Scientist: The surface this binder covers is a run of strand residues, largely hydrophobic, flanked by helices and loops. It belongs to a UPF0113 domain-containing protein from Acidianus, and the design is a 75-residue minibinder.

The target sequence: MPSQKMLVKTLKTRELMKILEKIIIEFECSYDELYEYFSKYHIYEIIGEKFSQISISTSDFSNIIDIISKIGLHPYMVGTPILRITESKKIFPLLPLGNILSKYCKKIIRLNENLINKLIYGKTIEINEKINFNRVIILNNYGEFIAYAKITREKNSTLIIPELDIGWYLRKGG

The starting binder: MTEEEKLKEVKKYLEENGLDGLGFLIAISDDNELLVMAKVGKKEPAKAFDIKDYETADELIKDINKFVEEVEKEN

Modelled complex:
């Protein structure tokens, strides 16, 4: 989002939870624990030309945003982005949300380092377990968030197909 | 890399990952400088990053994260 002027709005926790409703159901998350988590933060919607972002912050930037906008600085990011909302109102979880969901959601799979290396390079992973999830949060052996993935079943195995992962930075060099 | 390519990569990184800290704001000037700022009590530590000073987006991202780490250590 280049130097375009963006509208920044604050959200109440209840408003964020409504936006998250489908994600909460999809990953089988604890509504009450997520509500409590987000209630500790300032929540912003940053409305851009092509899409909006939802972000959370430990700090209240409302006054600073007003001041800096008047002197020709254009707010681009306020806190940590967790969601993207498209013009068609589709909601996409971002990587920082994955860290949060990993703590409060049931649809989680832990993978070893070899499988994670394949996953972050975009390769489909095959495992011999039967998984009844449609989408899943992938963690490493240390419980750290790695990726969002889709589950597809085969005859005697389960395919794990990466959708968004931390490996983008690694693949671009770094 | 061109300045536009570097900026696009930095923006994509920030949009997907954020900063390693929850209390930061990023603003962009008309000259495409990035201002990274925090609010810590009454203090508002801030640093400007000119894309021209970096050969790659990765170098710029590393310097931004270094500033974030310094702010976090002091608080």
């Amino acid at each position: 989002m280049p130097s375009q002027k963006m509208l920044v709005k604050t959200l109440k926790t209840r408003e964020l939870m409504k936006i998250l409703e489908k994600i909460i159901i999809e990953f089988e998350c604890s509504y009450d624990e997520l509500y409590e988590y987000f209630s500790k933060y300032h929540i912003y919607e940053i409305i851009g030309e092509k899409f909006s972002q939802i972000s959370i912050s430990t700090s209240d930037f409302s006054n600073i945003i007003d001041i800096i906008s008047k002197i020709g600085l254009h707010p681009y990011m306020v806190g940590t982005p967790i969601l993207r909302i498209t013009e068609s109102k589709k909601i996409f979880p971002l990587l920082p949300l994955g860290n949060i969901l990993s703590k409060y959601c049931k649809k989680i799979i832990r993978l070893n380092e070899n499988l994670i290396n394949k996953l972050i390079y975009g390769k489909t992973i095959e495992i011999n377990e039967k998984i009844n999830f449609n989408r899943v949060i992938i963690l490493n052996n240390y419980g750290e968030f790695i990726a969002y993935a889709k589950i597809t079943r085969e005859k005697n195995s389960t395919l794990i197909i990466p959708e968004l992962d931390i490996g983008w930075y690694l693949r671009k060099g770094g | 890399m061109t300045e536009e390519e570097k900026l696009k990569e930095v923006k994509k990184y920030l949009e997907e990952n954020g900063l390693d800290g929850l209390g930061f704001l990023i603003a962009i000037s008309d000259d495409n400088e990035l201002l990274v700022m925090a609010k810590v009590g009454k203090k508002e530590p801030a640093k400007a990053f000119d894309i021209k000073d970096y050969e790659t987006a990765d170098e710029l991202i590393k310097d931004i994260n270094k500033f974030v780490e310094e702010v976090e250590k002091e608080n």

Colleague: All the structures and outcomes here are computed predictions rather than measurements, so real binding may differ.

Scientist: In the first round, can I order G21A/F24Y without worrying about losing binding?

Colleague: Yes, binding is predicted to hold steady. Binder position 21, in the first helix, gives up its backbone hydrogen bond to target T80, but neighboring L22 picks one up. In the following loop, Y24 keeps the backbone bond that F24 makes with target G79. The starting design stays.

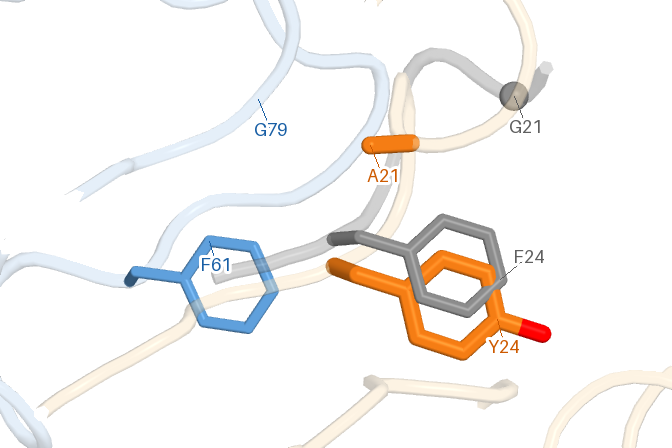
G21A/F24Y near target F61 and G79, with old side chains in gray, new ones in orange and target residues in blue. These views use one predicted model apiece and draw its polar contacts as dashes; the description keeps to bonds found in a majority of the models.

Scientist: Does L25F do anything to binding at all?

Colleague: Not really, it's neutral in the prediction. L25, on the binder's first strand, sits against target F61, I65, I68 and V78. Phenylalanine also reaches target I64 and P75, but this hydrophobic patch seems adequately filled by leucine, which stays.

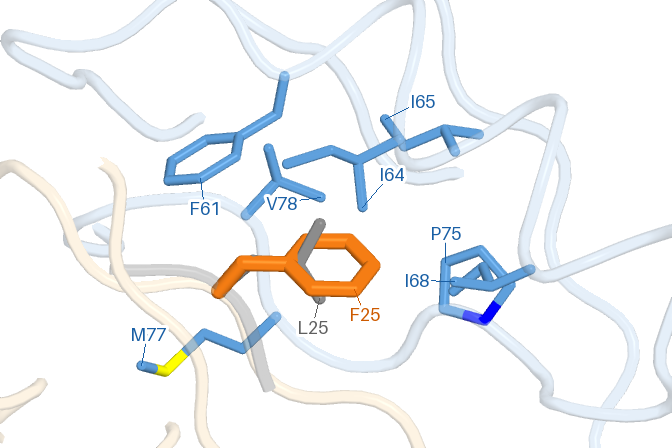
L25F among target F61, I64, I65, I68, P75 and V78.

Scientist: True or false: L22A would cost the binder some of its binding.

Colleague: False; predicted binding is retained. This loop leucine rests on target Y41, I56, T58 and T80. Alanine loses that packing but keeps the backbone hydrogen bonds to target S57 and T58, which may be what matters more. With no gain, L22 remains.

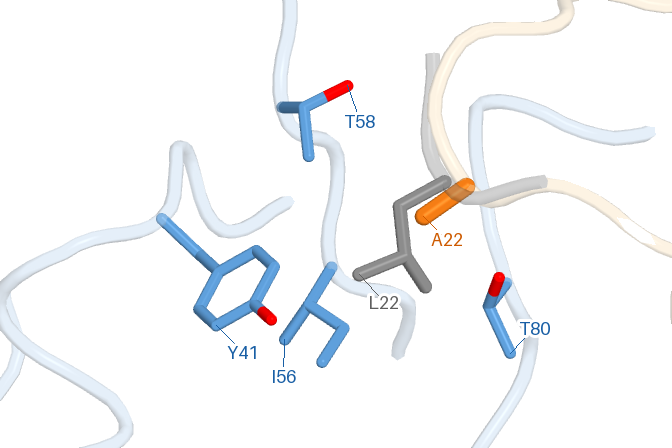
L22A beside target Y41, I56, T58 and T80.

Scientist: Is A27T/I28N an improvement over the best design so far?

Colleague: No, it's a predicted step backward. On the binder's first strand, T27 adds a hydrogen bond to the backbone of target H74, which alanine only grazes. However, N28 loses isoleucine's backbone pairing with H74 and its contact with target Y76. Hydrogen bonds from binder E15, G21 and D30 also go. Disturbed strand pairing is a plausible cause, though neither mutation is isolated.

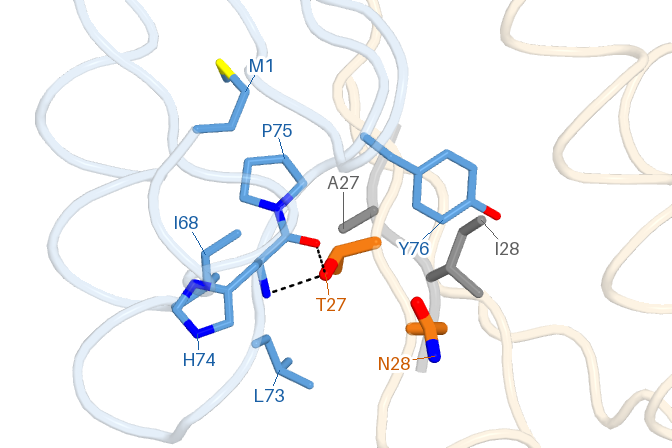
A27T/I28N alongside target L73, H74, P75 and Y76.

Scientist: Is L19E an upgrade?

Colleague: Yes, a predicted upgrade, and it carries forward. Leucine in the binder's first helix only brushes target T80, whereas glutamate lies against target P96. Nearby, backbone bonding to T80 shifts from binder G21 to G18 and L22, and binder K11 loses its bond to target Y76. A long side chain with a polar tip may suit this spot better.

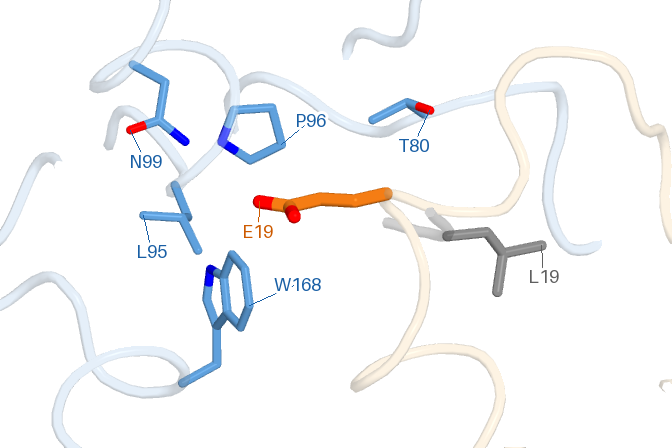
L19E with target T80, L95, P96 and N99.

Scientist: Does I26K weaken or strengthen the association with the target?

Colleague: It greatly weakens the predicted association. I26, on the binder's first strand, pairs its backbone with target Y76 and M77. The lysine variant can't be placed reliably, so there are no new contacts to read. Putting a charge in these hydrophobic surroundings may disrupt the pairing.

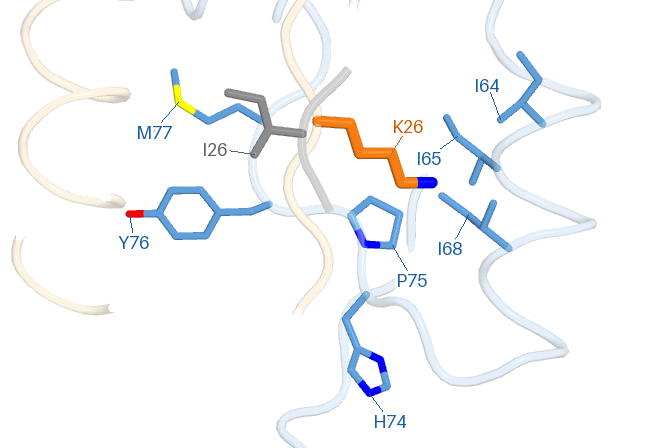
I26K laid onto the earlier design's pose, near target H74, P75, Y76 and M77.

Scientist: Can I order E44Y without risking binding?

Colleague: Yes, binding is expected to improve. Both residues at this binder loop position touch target I64, so the contacts alone don't explain the gain. An aromatic ring is plausibly a better neighbor for isoleucine than a carboxylate is. The best design so far now carries L19E/E44Y.

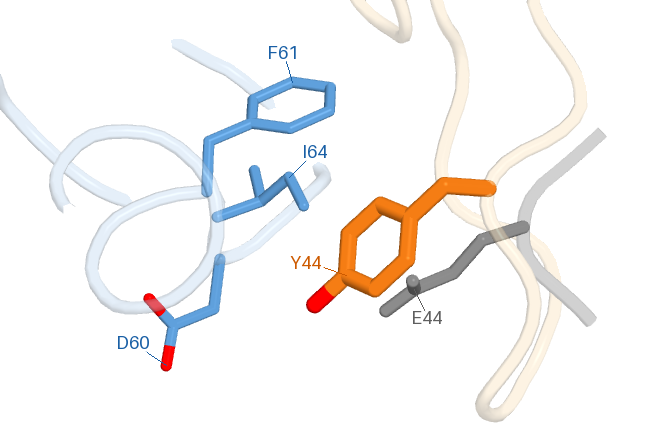
E44Y next to target D60, F61 and I64.

Scientist: Does L22N make any difference to binding?

Colleague: Yes, it weakens predicted binding. Asparagine in the binder's loop makes hydrogen bonds to target G79 and T80, abandoning leucine's packing around target Y41 and I56 and its backbone pairing with T58. A new salt bridge from binder D20 to target K103 doesn't make up for it. Alanine keeps the T58 pairing and is tolerated, so losing that bond may be the difference.

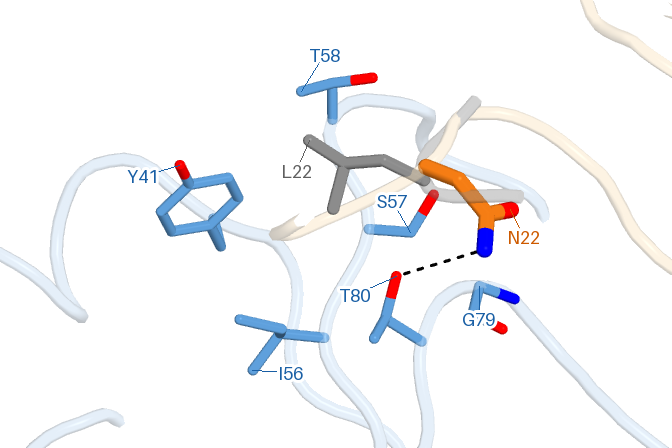
L22N among target Y41, I56, T58, G79 and T80.

Scientist: True or false: D30E/Y44Q would cost some binding.

Colleague: True, and the predicted loss is large. Both sit in binder loops. The longer E30 loses aspartate's hydrogen bond to target H74, while Q44 still touches target I64 but offers no ring. Either change could contribute, and this round can't separate them.

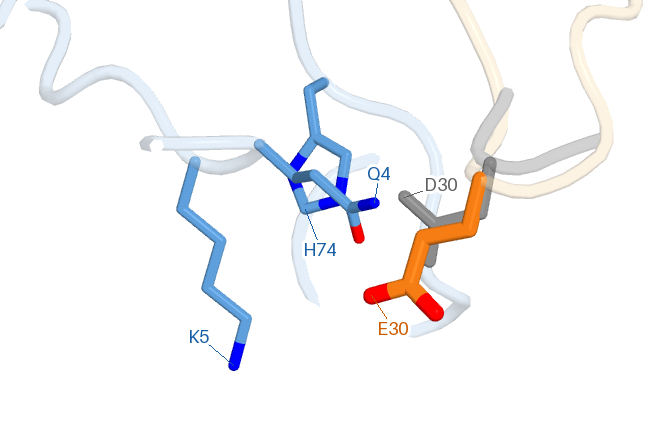
D30E near target Q4, K5 and H74.

Scientist: Does L25F/I28P improve on the best design so far?

Colleague: No, it's predicted to be a long step backward, with no dependable bound arrangement. In the binder's first strand, L25 covers the patch around target F61, and I28 pairs with target H74 and leans on Y76. L25F alone is neutral in an earlier design, so suspicion falls on proline, which lacks a backbone amide hydrogen and fits strands poorly.

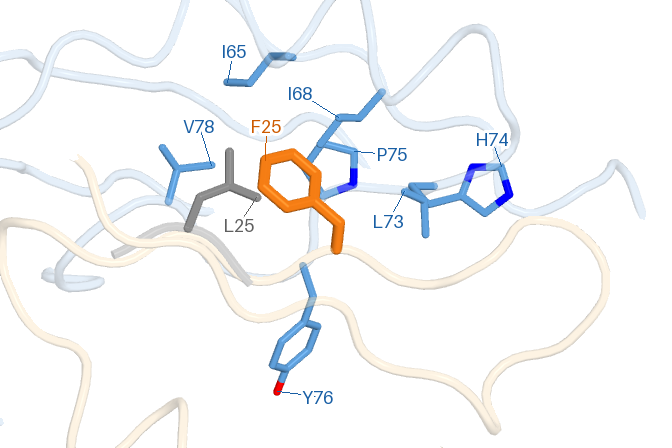
L25F laid onto the earlier design's pose, near target I65, I68, P75 and V78.

Scientist: Is F24R an upgrade?

Colleague: No, a predicted downgrade. The binder's loop keeps its backbone bond to target G79, but contacts shift elsewhere: binder A27 and L35 leave target L73, for example, while binder Y44 gains target F61. Since tyrosine is tolerated here alongside G21A, the position may prefer a ring to a charge.

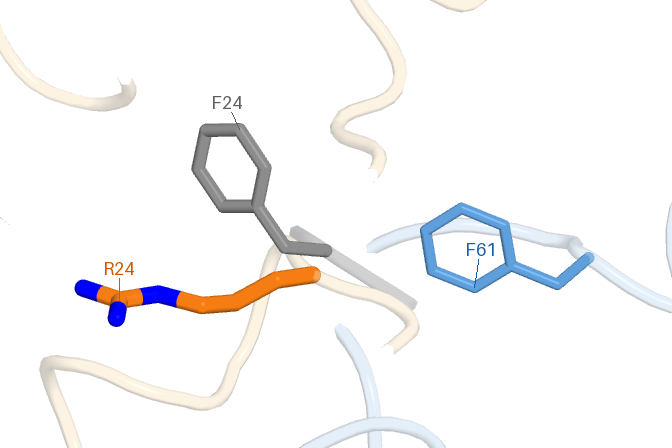
F24R beside target F61.

Scientist: Does E19G weaken or strengthen the association?

Colleague: It weakens it, as modelled. In the best design so far, binder E19 touches target P96 and also forms a hydrogen bond to target N99. Glycine has no side chain for either job, and its flexibility may also loosen the first helix.

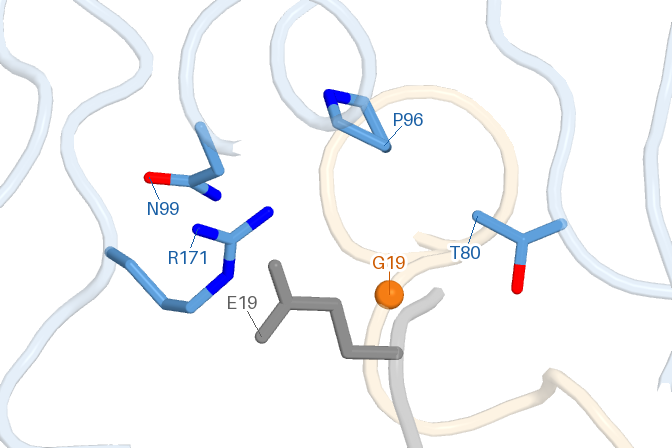
E19G with target T80, P96, N99 and R171.

Scientist: Can I order G18A/G21Y without fear of losing binding?

Colleague: Yes, predicted binding improves. Binder A18 keeps the backbone bond to target T80 and adds packing against it. Y21 reaches target M77, where glycine merely skims target G79 and T80. Replacing two glycines may also steady the first helix. Neither mutation can take sole credit, and both carry forward with L19E/E44Y.

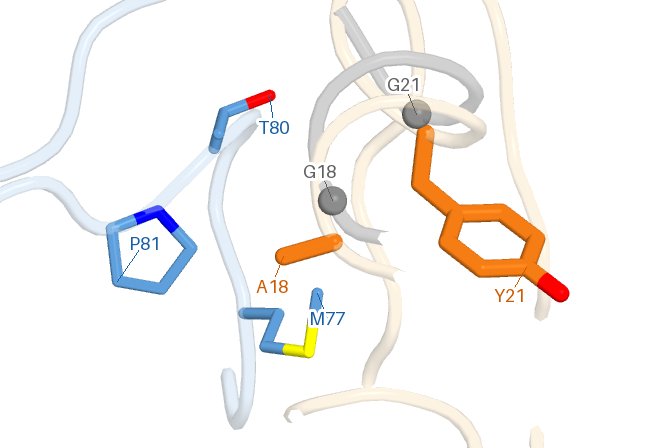
G18A/G21Y near target M77, T80 and P81.

Scientist: Does L22Y do anything to binding?

Colleague: Yes, it's expected to weaken it. The binder's loop keeps its backbone bonds and still meets target Y41 and I56, but trades packing against target S57 and T58 for T80. Those contacts don't clearly explain the loss; the ring may be too bulky for a spot that accepts leucine or alanine.

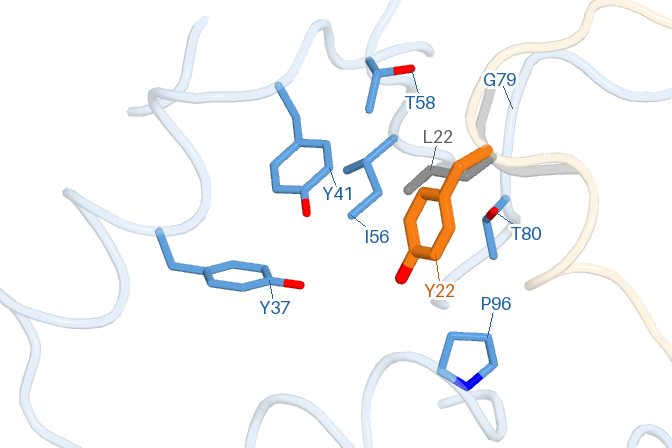
L22Y among target Y41, I56, T58 and T80.

Scientist: True or false: M37A would sacrifice some binding.

Colleague: False; computed binding is about the same. Shortening this residue on the binder's second strand removes its contact with target I64, and binder A18 loses its packing against target T80. Binder L35 gains target I68, perhaps compensating. M37 stays.

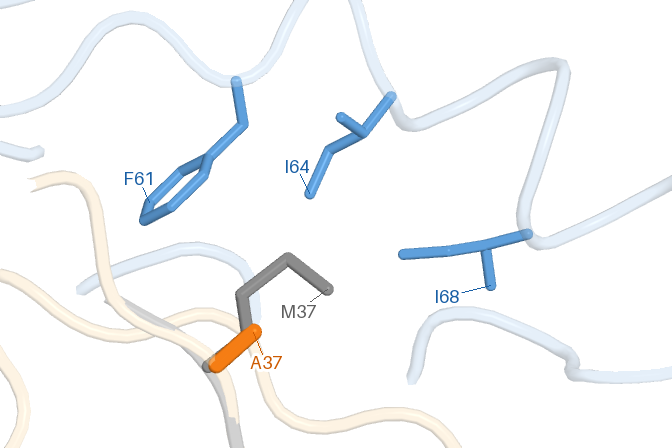
M37A near target F61, I64 and I68.

Scientist: Is E19D/A38I an improvement over the best design so far?

Colleague: No, the prediction is a step backward. In the binder's first helix, the shorter D19 still touches target P96 but loses the hydrogen bond to N99. Binder loop position 38 only grazes target F61 with either side chain, and binder A18 and L22 lose some packing. Lost reach at position 19 would fit the glycine result, though A38I may contribute.

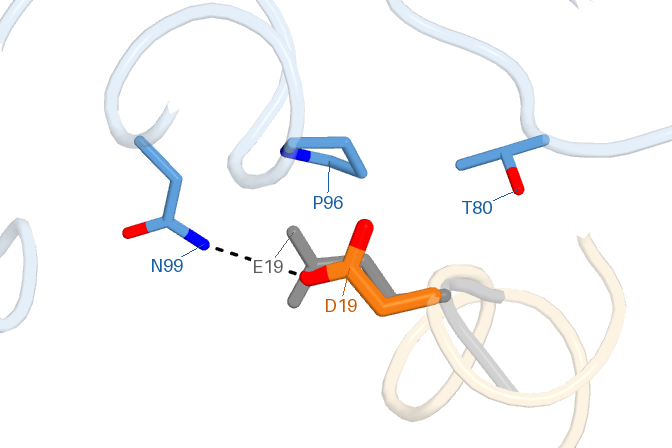
E19D beside target T80, P96 and N99.

Scientist: Which design comes out best overall?

Colleague: The one carrying G18A/L19E/G21Y/E44Y. It is predicted to be far better than the start, with a confidently modelled interface.

Its sequence: MTEEEKLKEVKKYLEENAEDYLGFLIAISDDNELLVMAKVGKKYPAKAFDIKDYETADELIKDINKFVEEVEKEN

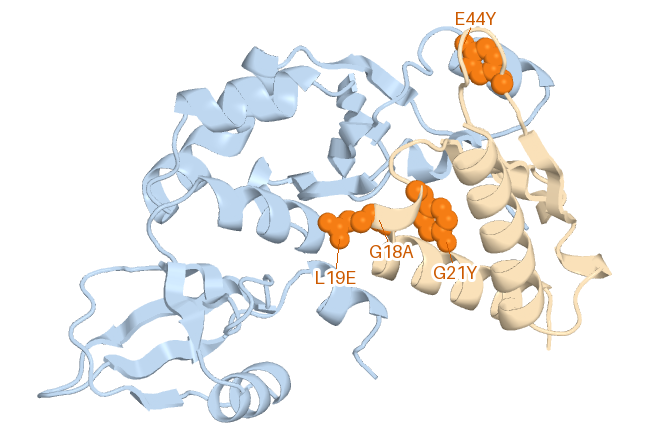
The whole final complex, with the target in pale blue, the binder in pale orange and side chains that differ from the start as orange spheres.

Scientist: So what does this target want from a binder?

Colleague: The predictions favor backbone pairing from binder F24, I26 and I28 to the target stretch between H74 and G79. They favor an aromatic side chain at binder position 24, hydrophobic ones at 26 and 28, and leucine or phenylalanine at 25 to cover target F61, I65, I68 and V78. Binder position 22 does best as leucine or alanine, with its backbone bonded to target S57 and T58.

Around that core, they favor binder E19 reaching target P96 and N99, the binder pair A18 and Y21 against target T80 and M77, and binder Y44 on target I64. Binder position 37 tolerates a smaller side chain.

On the binder, they argue against lysine at 26, arginine at 24, asparagine or tyrosine at 22, and glycine at 19. Proline or asparagine at 28, aspartate at 19 and losing the bond from D30 to target H74 also look unfavorable, though that evidence comes only from paired mutations.